# Shaping a minibinder for an ABM domain-containing protein

How can a small helical protein cover a surface that mixes nonpolar side chains with charges of both signs? Burying nonpolar groups is usually favourable, but a polar group that loses its water needs a new partner. This site on an ABM domain-containing protein asks for both at once.

The target sequence is: MEITKSSTILFRNTMRITNGHLDGFRRAIAQAVAFAQEHGPQLMVEVFIDEERMLAHSFQLYRDSDAIRAHWRLSDPYIREVMEHCTVQHFEIFGAPDHDIVAALKTPDGESFPFVVSPRLAGFNRLGTPGSGESHS

The starting binder, 69 residues long, is: GLTKAEAGNVFRYGFFAFVAHAKEKGIENIDEAFDDLWKQFLQLLKENPNASSKEMVDKFQVIVLKALQ

Co-folded model of the target and the binder:
Amino acid sequence: MEITKSSTILFRNTMRITNGHLDGFRRAIAQAVAFAQEHGPQLMVEVFIDEERMLAHSFQLYRDSDAIRAHWRLSDPYIREVMEHCTVQHFEIFGAPDHDIVAALKTPDGESFPFVVSPRLAGFNRLGTPGSGESHS
Amino acid sequence: GLTKAEAGNVFRYGFFAFVAHAKEKGIENIDEAFDDLWKQFLQLLKENPNASSKEMVDKFQVIVLKALQ
């Protein structure tokens, strides 16, 4: 039995929530996640919050680089609204994203945020098949 | 004016929008586009030293849209 190669890309974005913006951040995240659930290309979106430290961690799983581009096209106003309430502390990419994706995540001076790309070593997922036309509530 | 982190955010999200459309527009040299848009963004900051993040997002979006034509 051949092992199926995976082209999936996992993003982890660690966000520092701006002081006084916790409620705004929560609302913006809820709206962004709801939009992504209904219209977005991600196989998974999970956002976790540490209110004591004012940090949030977003994990997003993409089938490939085209899905990332689609997310950025579809979700631009939602991304902008979330970023009104936080800044990126660091950004991590797991997999083999296309060059344009990597370039888009670098800072202009090359120094500001820790930015790491870690190639896939091994793995799998058991997420369902997208796009089947499953019913919605 | 914007802090360094705020300016970085504005540029990053404008460039996300550029990258999201660049492939369908046939734009292949993303590194050259990055350098060009960064130079234009620096000039925009210089011309607008008291602009808010929202104002700079809107102004840079115009530049990004022109780059995609």

Every structure and outcome here is computed, and none has been confirmed by experiment.

The binder's first helix lies across target W72, M83 and A104. Its second reaches target D100 and the loop around P108, and its third meets target R80. Each round alters the parent sequence, meaning the best design so far.

## N9V+I30H+W38L

Where does N9V+I30H+W38L rank against the parent sequence in predicted binding? Far below it.

No reliable complex emerges. In the parent, binder N9 grazes the target near V88, while I30 and W38 in helix 2 rest on target D100 and P108. Disturbing that packing may be costly, but no single change can be blamed.

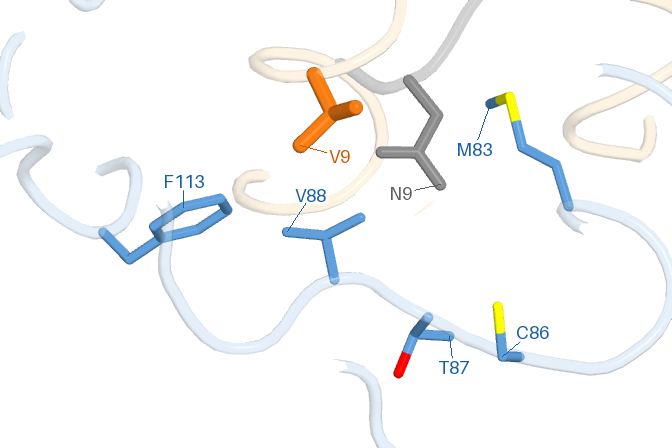
N9V near target M83 and V88, with the old side chain gray, the new one orange and target residues blue. Only one of the repeated predictions is pictured each time, with dashes for its possible hydrogen bonds; the discussion ignores those that don't recur across predictions.

## N9R+A17D+D31A

Is predicted binding gained or reduced with N9R+A17D+D31A? Greatly reduced.

Again the binder cannot be placed with confidence. Alanine cannot keep binder D31's hydrogen bond to target H99, and helix 1 acquires charges at two positions that had little contact. Any of these could contribute.

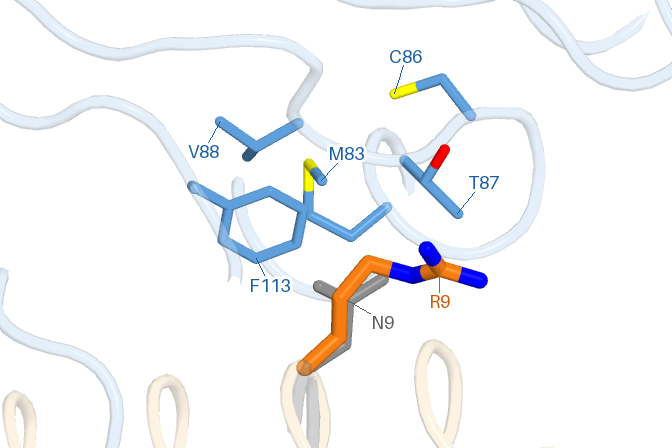
N9R laid onto the parent's pose, near target M83, T87 and V88.

## H21D

Does the prediction favour H21D or disfavour it? It favours it.

Binder H21, in helix 1, lies against target R73. Aspartate forms a salt bridge with that arginine, and the pairing of opposite charges probably explains the gain. H21D is carried forward.

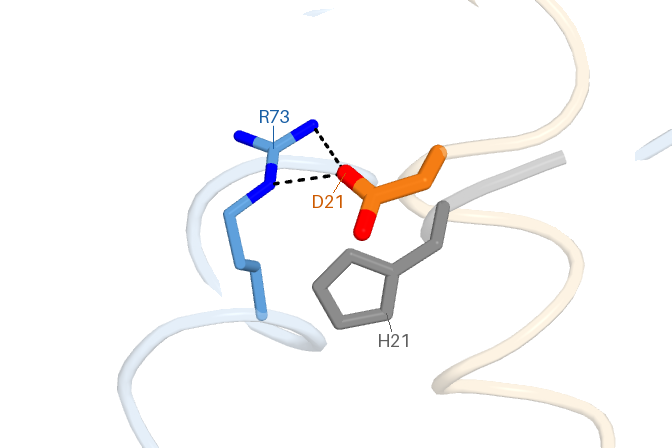
H21D beside target R73.

## A20G+S53K+V57F

Does A20G+S53K+V57F compromise modelled binding? No, it is a large improvement, and all three changes are kept.

Binder G20 gives up alanine's packing on target W72 and R73 but retains the backbone hydrogen bond to R73. In helix 3, K53 reaches the backbone of target M83 and C86, where serine only brushed E84. Binder F57 extends valine's contact with target R80 to M83. Longer reach plausibly helps, though the credit cannot be divided.

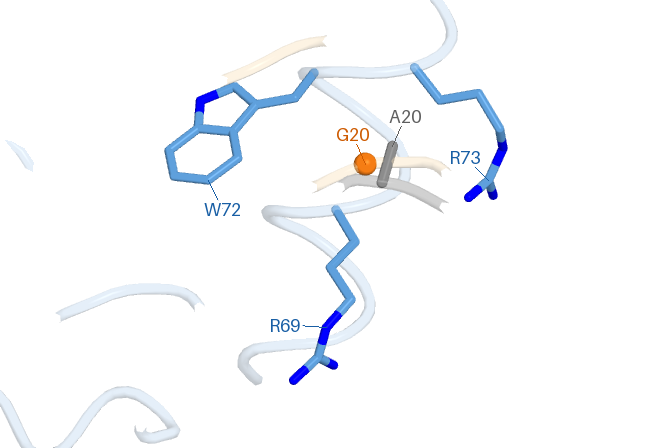
A20G beside target R69, W72 and R73.

## G20E

How should G20E rank in expected binding? Far below the parent sequence.

Glutamate lies against target R69 and forms a salt bridge with R73, replacing glycine's backbone hydrogen bond. Binder D21 and I30 lose packing on target R73 and D100. The larger side chain may unsettle the helix by more than a salt bridge can repay.

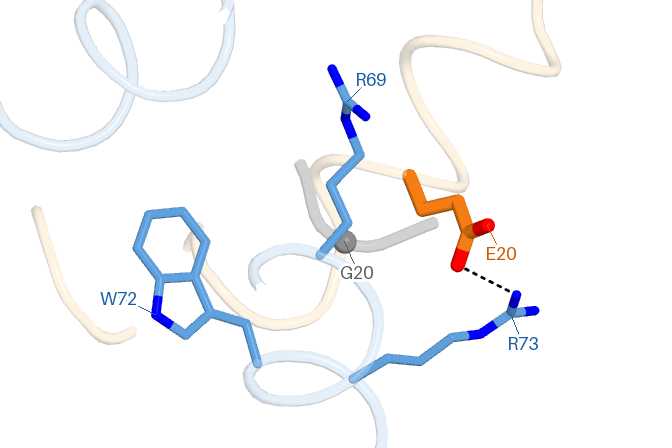
G20E beside target R69, W72 and R73.

## I30G+F34D+K54R

Does computed binding rise or fall with I30G+F34D+K54R? It falls.

Binder R54 trades lysine's backbone hydrogen bond to target E84 for salt bridges with E81 and E84. Meanwhile, helix 2 loses the packing of I30 on target D100 and of F34 on target K106 and P108. That loss probably outweighs the new charge pairs.

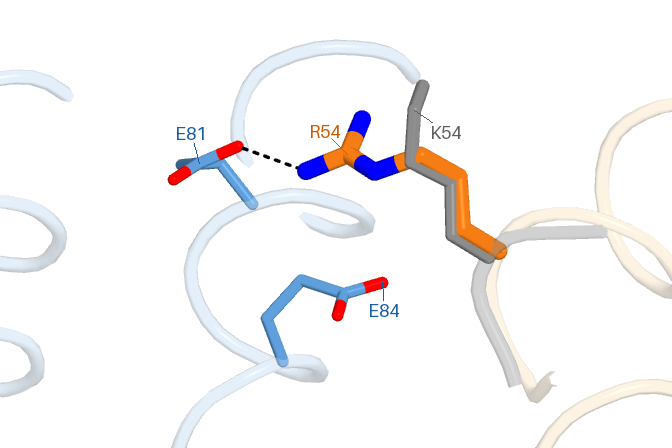
K54R with target E81 and E84.

## A5D+M56I

Is A5D+M56I expected to favour binding or disfavour it? To disfavour it.

Binder position 5 only skims target T87 and S112 in either form, and position 56 has no lasting target contact. Binder R12 loses a hydrogen bond to the target K106 backbone, but the changed residues' own contacts do not explain the result.

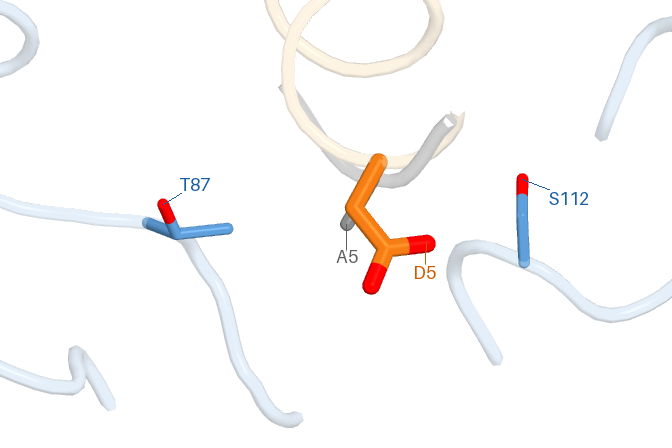
A5D near target T87 and S112.

## N9D

Does N9D compromise predicted binding? No, it improves it and joins the parent sequence.

Like asparagine, aspartate at this helix 1 position sits against target M83 and V88 and hydrogen-bonds to the V88 backbone. A charged acceptor may strengthen that bond. Elsewhere, binder K4 gains a salt bridge with target E111.

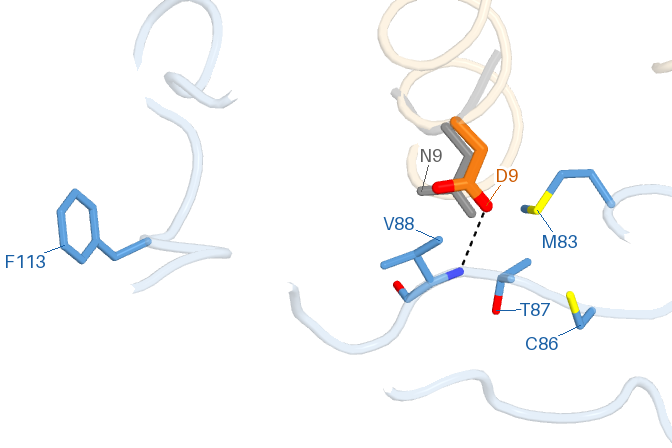
N9D beside target M83 and V88.

## F16Q

Where does F16Q stand in modelled binding? About level with the parent sequence, which is retained.

Binder F16, in helix 1, touches target W72, F91, A104 and L105. Of these, glutamine keeps only W72, but adds a hydrogen bond to it. A well-placed polar contact apparently compensates for broader nonpolar packing.

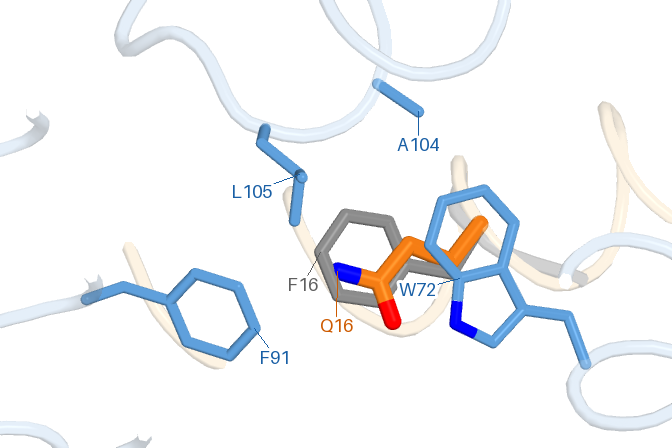
F16Q among target W72, F91, A104 and L105.

## G20M

Is predicted binding gained or reduced with G20M? Reduced.

Methionine preserves the backbone hydrogen bond to target R73 and adds packing on R69, W72 and I101. However, binder F11 and Y13 lose their hold on target P108 and V88. As with glutamate, bulk here seems to disturb how helix 1 sits.

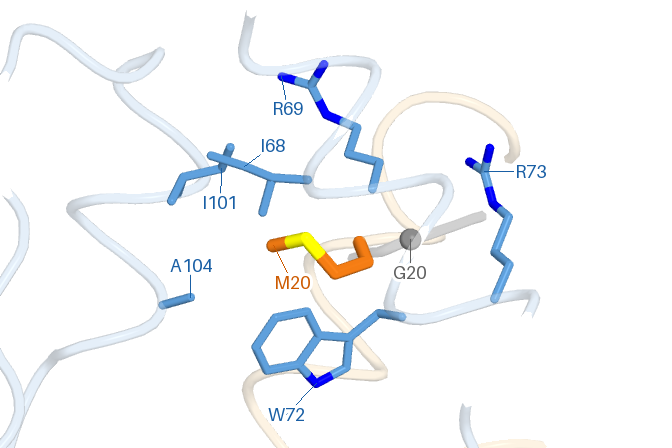
G20M among target R69, W72, R73 and I101.

## D9Q+R12K+F16G

Does the prediction favour D9Q+R12K+F16G? It strongly disfavours it.

Binder Q9 rests on target T87, without aspartate's bond to the V88 backbone. Binder K12 meets target A104, L105 and F113 instead of F91, and G16 gives up nearly all of phenylalanine's packing. The lost bond and emptied space are plausible causes, and glycine can also destabilize a helix.

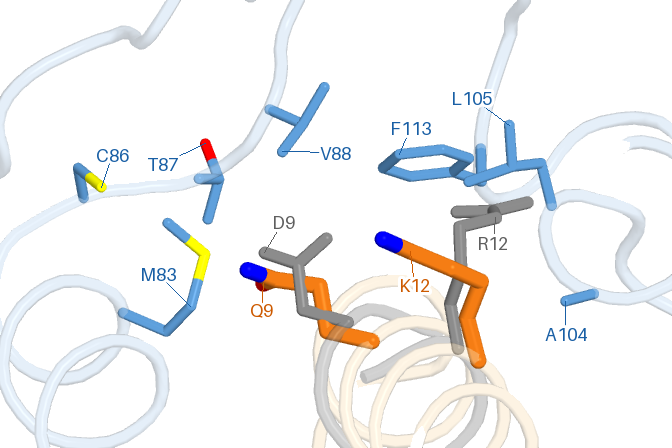
R12K and D9Q with target M83, T87, V88, L105 and F113.

## D21H+F34H

Does D21H+F34H weaken computed binding? No, it strengthens it, and both changes are carried forward.

Binder H21 still touches target R73 but forfeits the salt bridge. In helix 2, H34 keeps phenylalanine's contact with target P108 and adds hydrogen bonds to the backbone of A103 and K106. Since aspartate earlier outperformed histidine at binder position 21, F34H is the likelier contributor, though it is not tested alone.

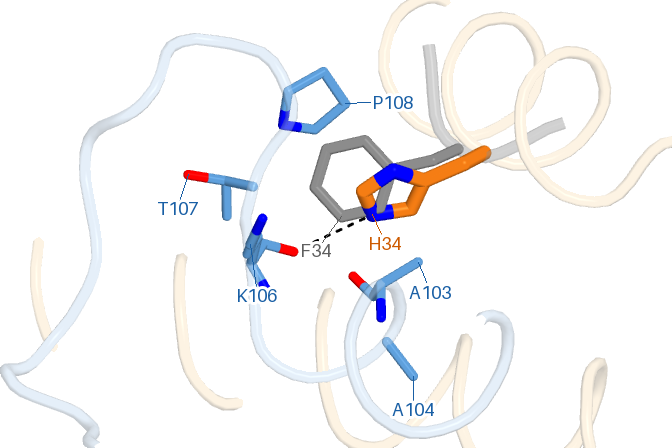
F34H beside target A103, K106, T107 and P108.

## F16Q+F57M

How does F16Q+F57M rank in predicted binding? Roughly level, so the parent sequence stands.

Binder Q16 holds target W72 and A104 but lets go of L105. Binder M57 covers target R80 and M83, as phenylalanine does, and reaches E84. Neither aromatic ring appears essential.

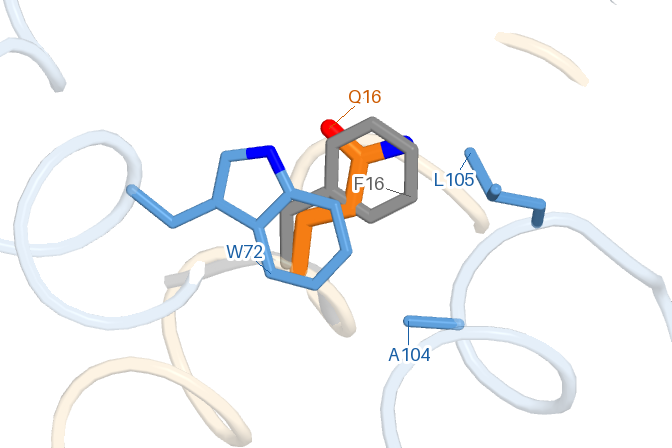
F16Q with target W72, A104 and L105.

## D35N

Is modelled binding gained or reduced with D35N? Neither, and the change is not kept.

Both side chains at this helix 2 position merely brush target P108, so removing the charge probably alters little at the interface.

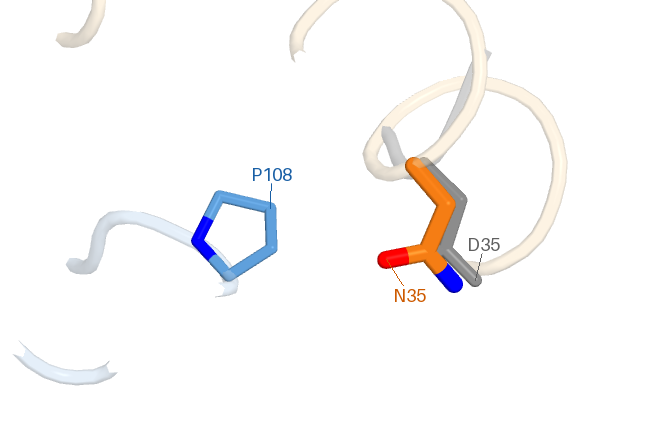
D35N near target P108.

## Y13L+F16Q+A17L

Is Y13L+F16Q+A17L predicted to favour binding or disfavour it? To favour it, and all three changes enter the parent sequence.

Binder Y13 hydrogen-bonds to target N13 and touches I79, M83 and V88, whereas leucine settles on target I79 and R80. Binder Q16 loses target L105 but bonds to the A104 backbone. Binder L17 lies against target D76, which alanine hardly reached. F16Q alone was neutral earlier, so the leucines or the combination probably matter.

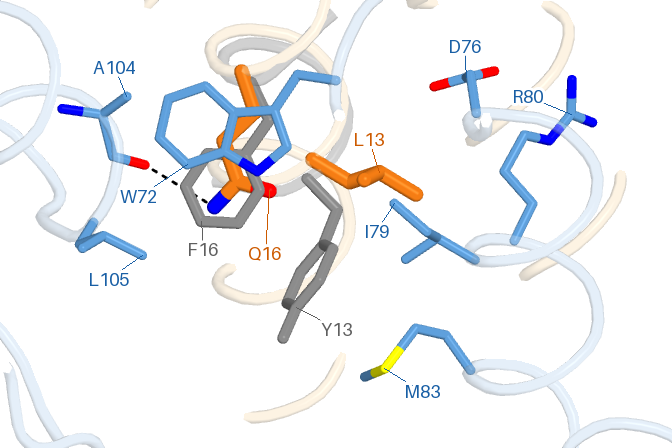
Y13L and F16Q with target W72, I79, R80 and A104.

## H34S+D35A+F57V

Does H34S+D35A+F57V compromise expected binding? No, it about matches the parent sequence, without replacing it.

Binder S34 loses histidine's hydrogen bonds and packing, position 35 stays peripheral, and V57 keeps target R80 but loses M83. New contacts may compensate: binder L13 picks up target M83, while binder K53 and K54 lean on target E84.

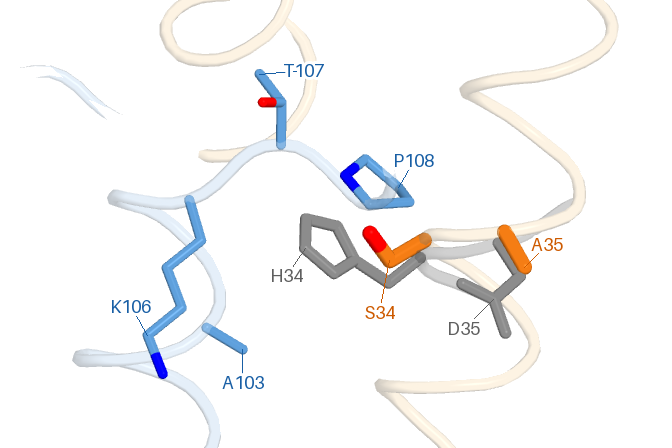
H34S and D35A near target A103, K106 and P108.

## R12M+L17F

Where does R12M+L17F rank in computed binding? Below the parent sequence.

Binder R12 spans target L105, K106 and F113, while methionine retains only F113. Binder position 17 touches target D76 either way, and Q16 loses its bond to the target A104 backbone. Reduced loop coverage or the bulkier ring could be responsible.

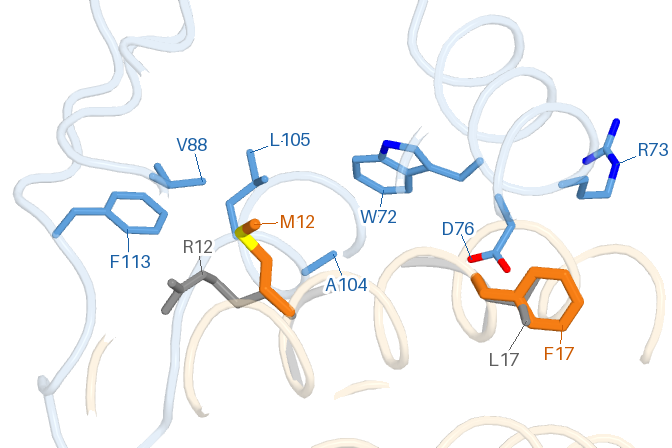
R12M and L17F with target D76, L105 and F113.

## R12E+Q61M

Is predicted binding gained or reduced with R12E+Q61M? Sharply reduced.

The variant has no dependable pose, so only the parent offers clues. Glutamate would replace binder R12 beside a target loop already bearing acidic D109 and E111. In helix 3, methionine cannot reproduce Q61's hydrogen bonds to target D76 and R80.

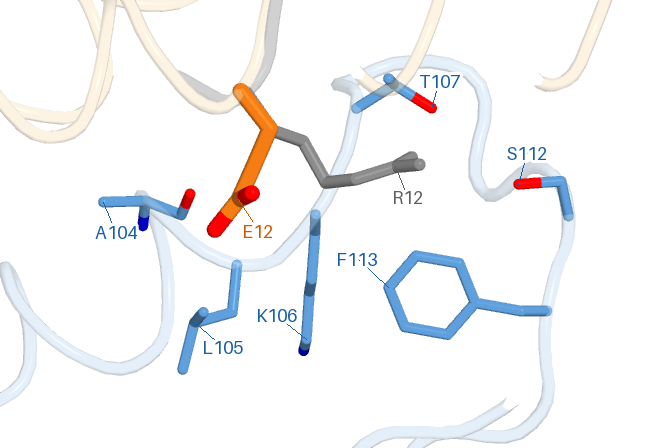
R12E laid onto the parent's pose, near target L105, K106 and F113.

## R12I+F15M+Q61H

Does the prediction favour or disfavour R12I+F15M+Q61H? Neither, it seems, and the parent sequence stays.

Binder I12 keeps arginine's packing partners and adds target T107, while M15 still rests on target A104. Binder H61 loses glutamine's bonds to target D76 and R80. This suggests that packing matters more than positive charge at binder position 12.

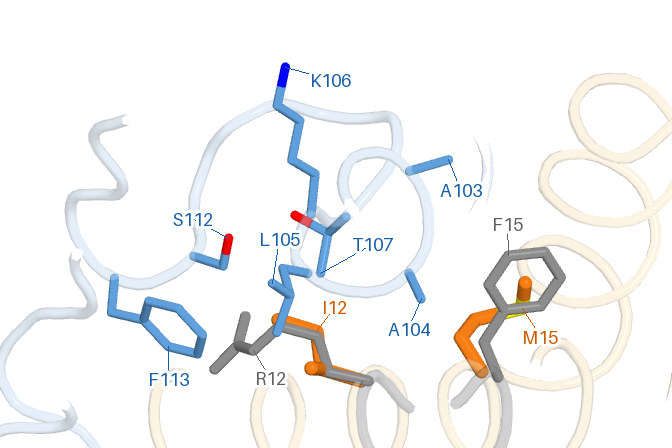
R12I and F15M with target A104, L105, T107 and F113.

## What this target wants from a binder

The best design comes from the Y13L+F16Q+A17L round and is predicted to bind far better than the start. Altogether it carries N9D+Y13L+F16Q+A17L+A20G+F34H+S53K+V57F.

Its sequence is: GLTKAEAGDVFRLGFQLFVGHAKEKGIENIDEAHDDLWKQFLQLLKENPNASKKEMFDKFQVIVLKALQ

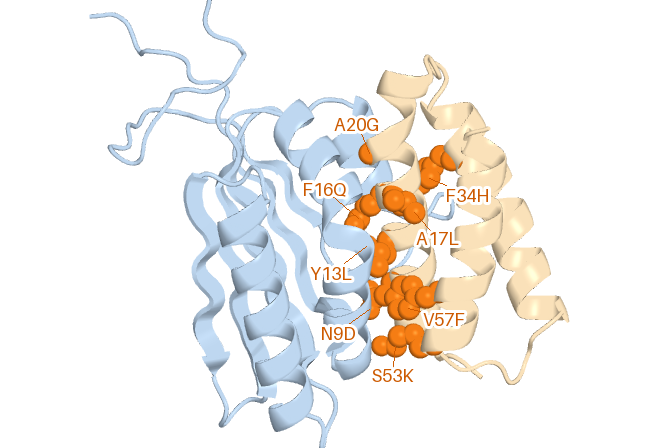
The final complex, with the target pale blue, the binder pale orange and side chains that differ from the start as orange spheres.

Binder helix 1 carries much of the interface. There the predictions favour aspartate at 9 for the target V88 backbone, glycine at 20 beside target R73, and arginine or isoleucine at 12 to cover target L105, K106 and F113. Position 16 accepts phenylalanine or glutamine against target W72, with glutamine doing well alongside leucines at 13 and 17. At 21, aspartate is favoured as a single change, although the best design has histidine.

In helix 2, the favoured design sets I30 against target D100, and H34 and W38 against the target P108 loop. In helix 3, it has K53 bonding to target backbone and F57 covering target R80 and M83. Smaller residues at 34 and 57 are tolerated in combination.

The predictions argue against long side chains at binder position 20, even when they add contacts. Less certainly, because these changes come in groups, they also discourage glycine at 16, acids at 12 or 34, and stripping helix 2 of its nonpolar packing.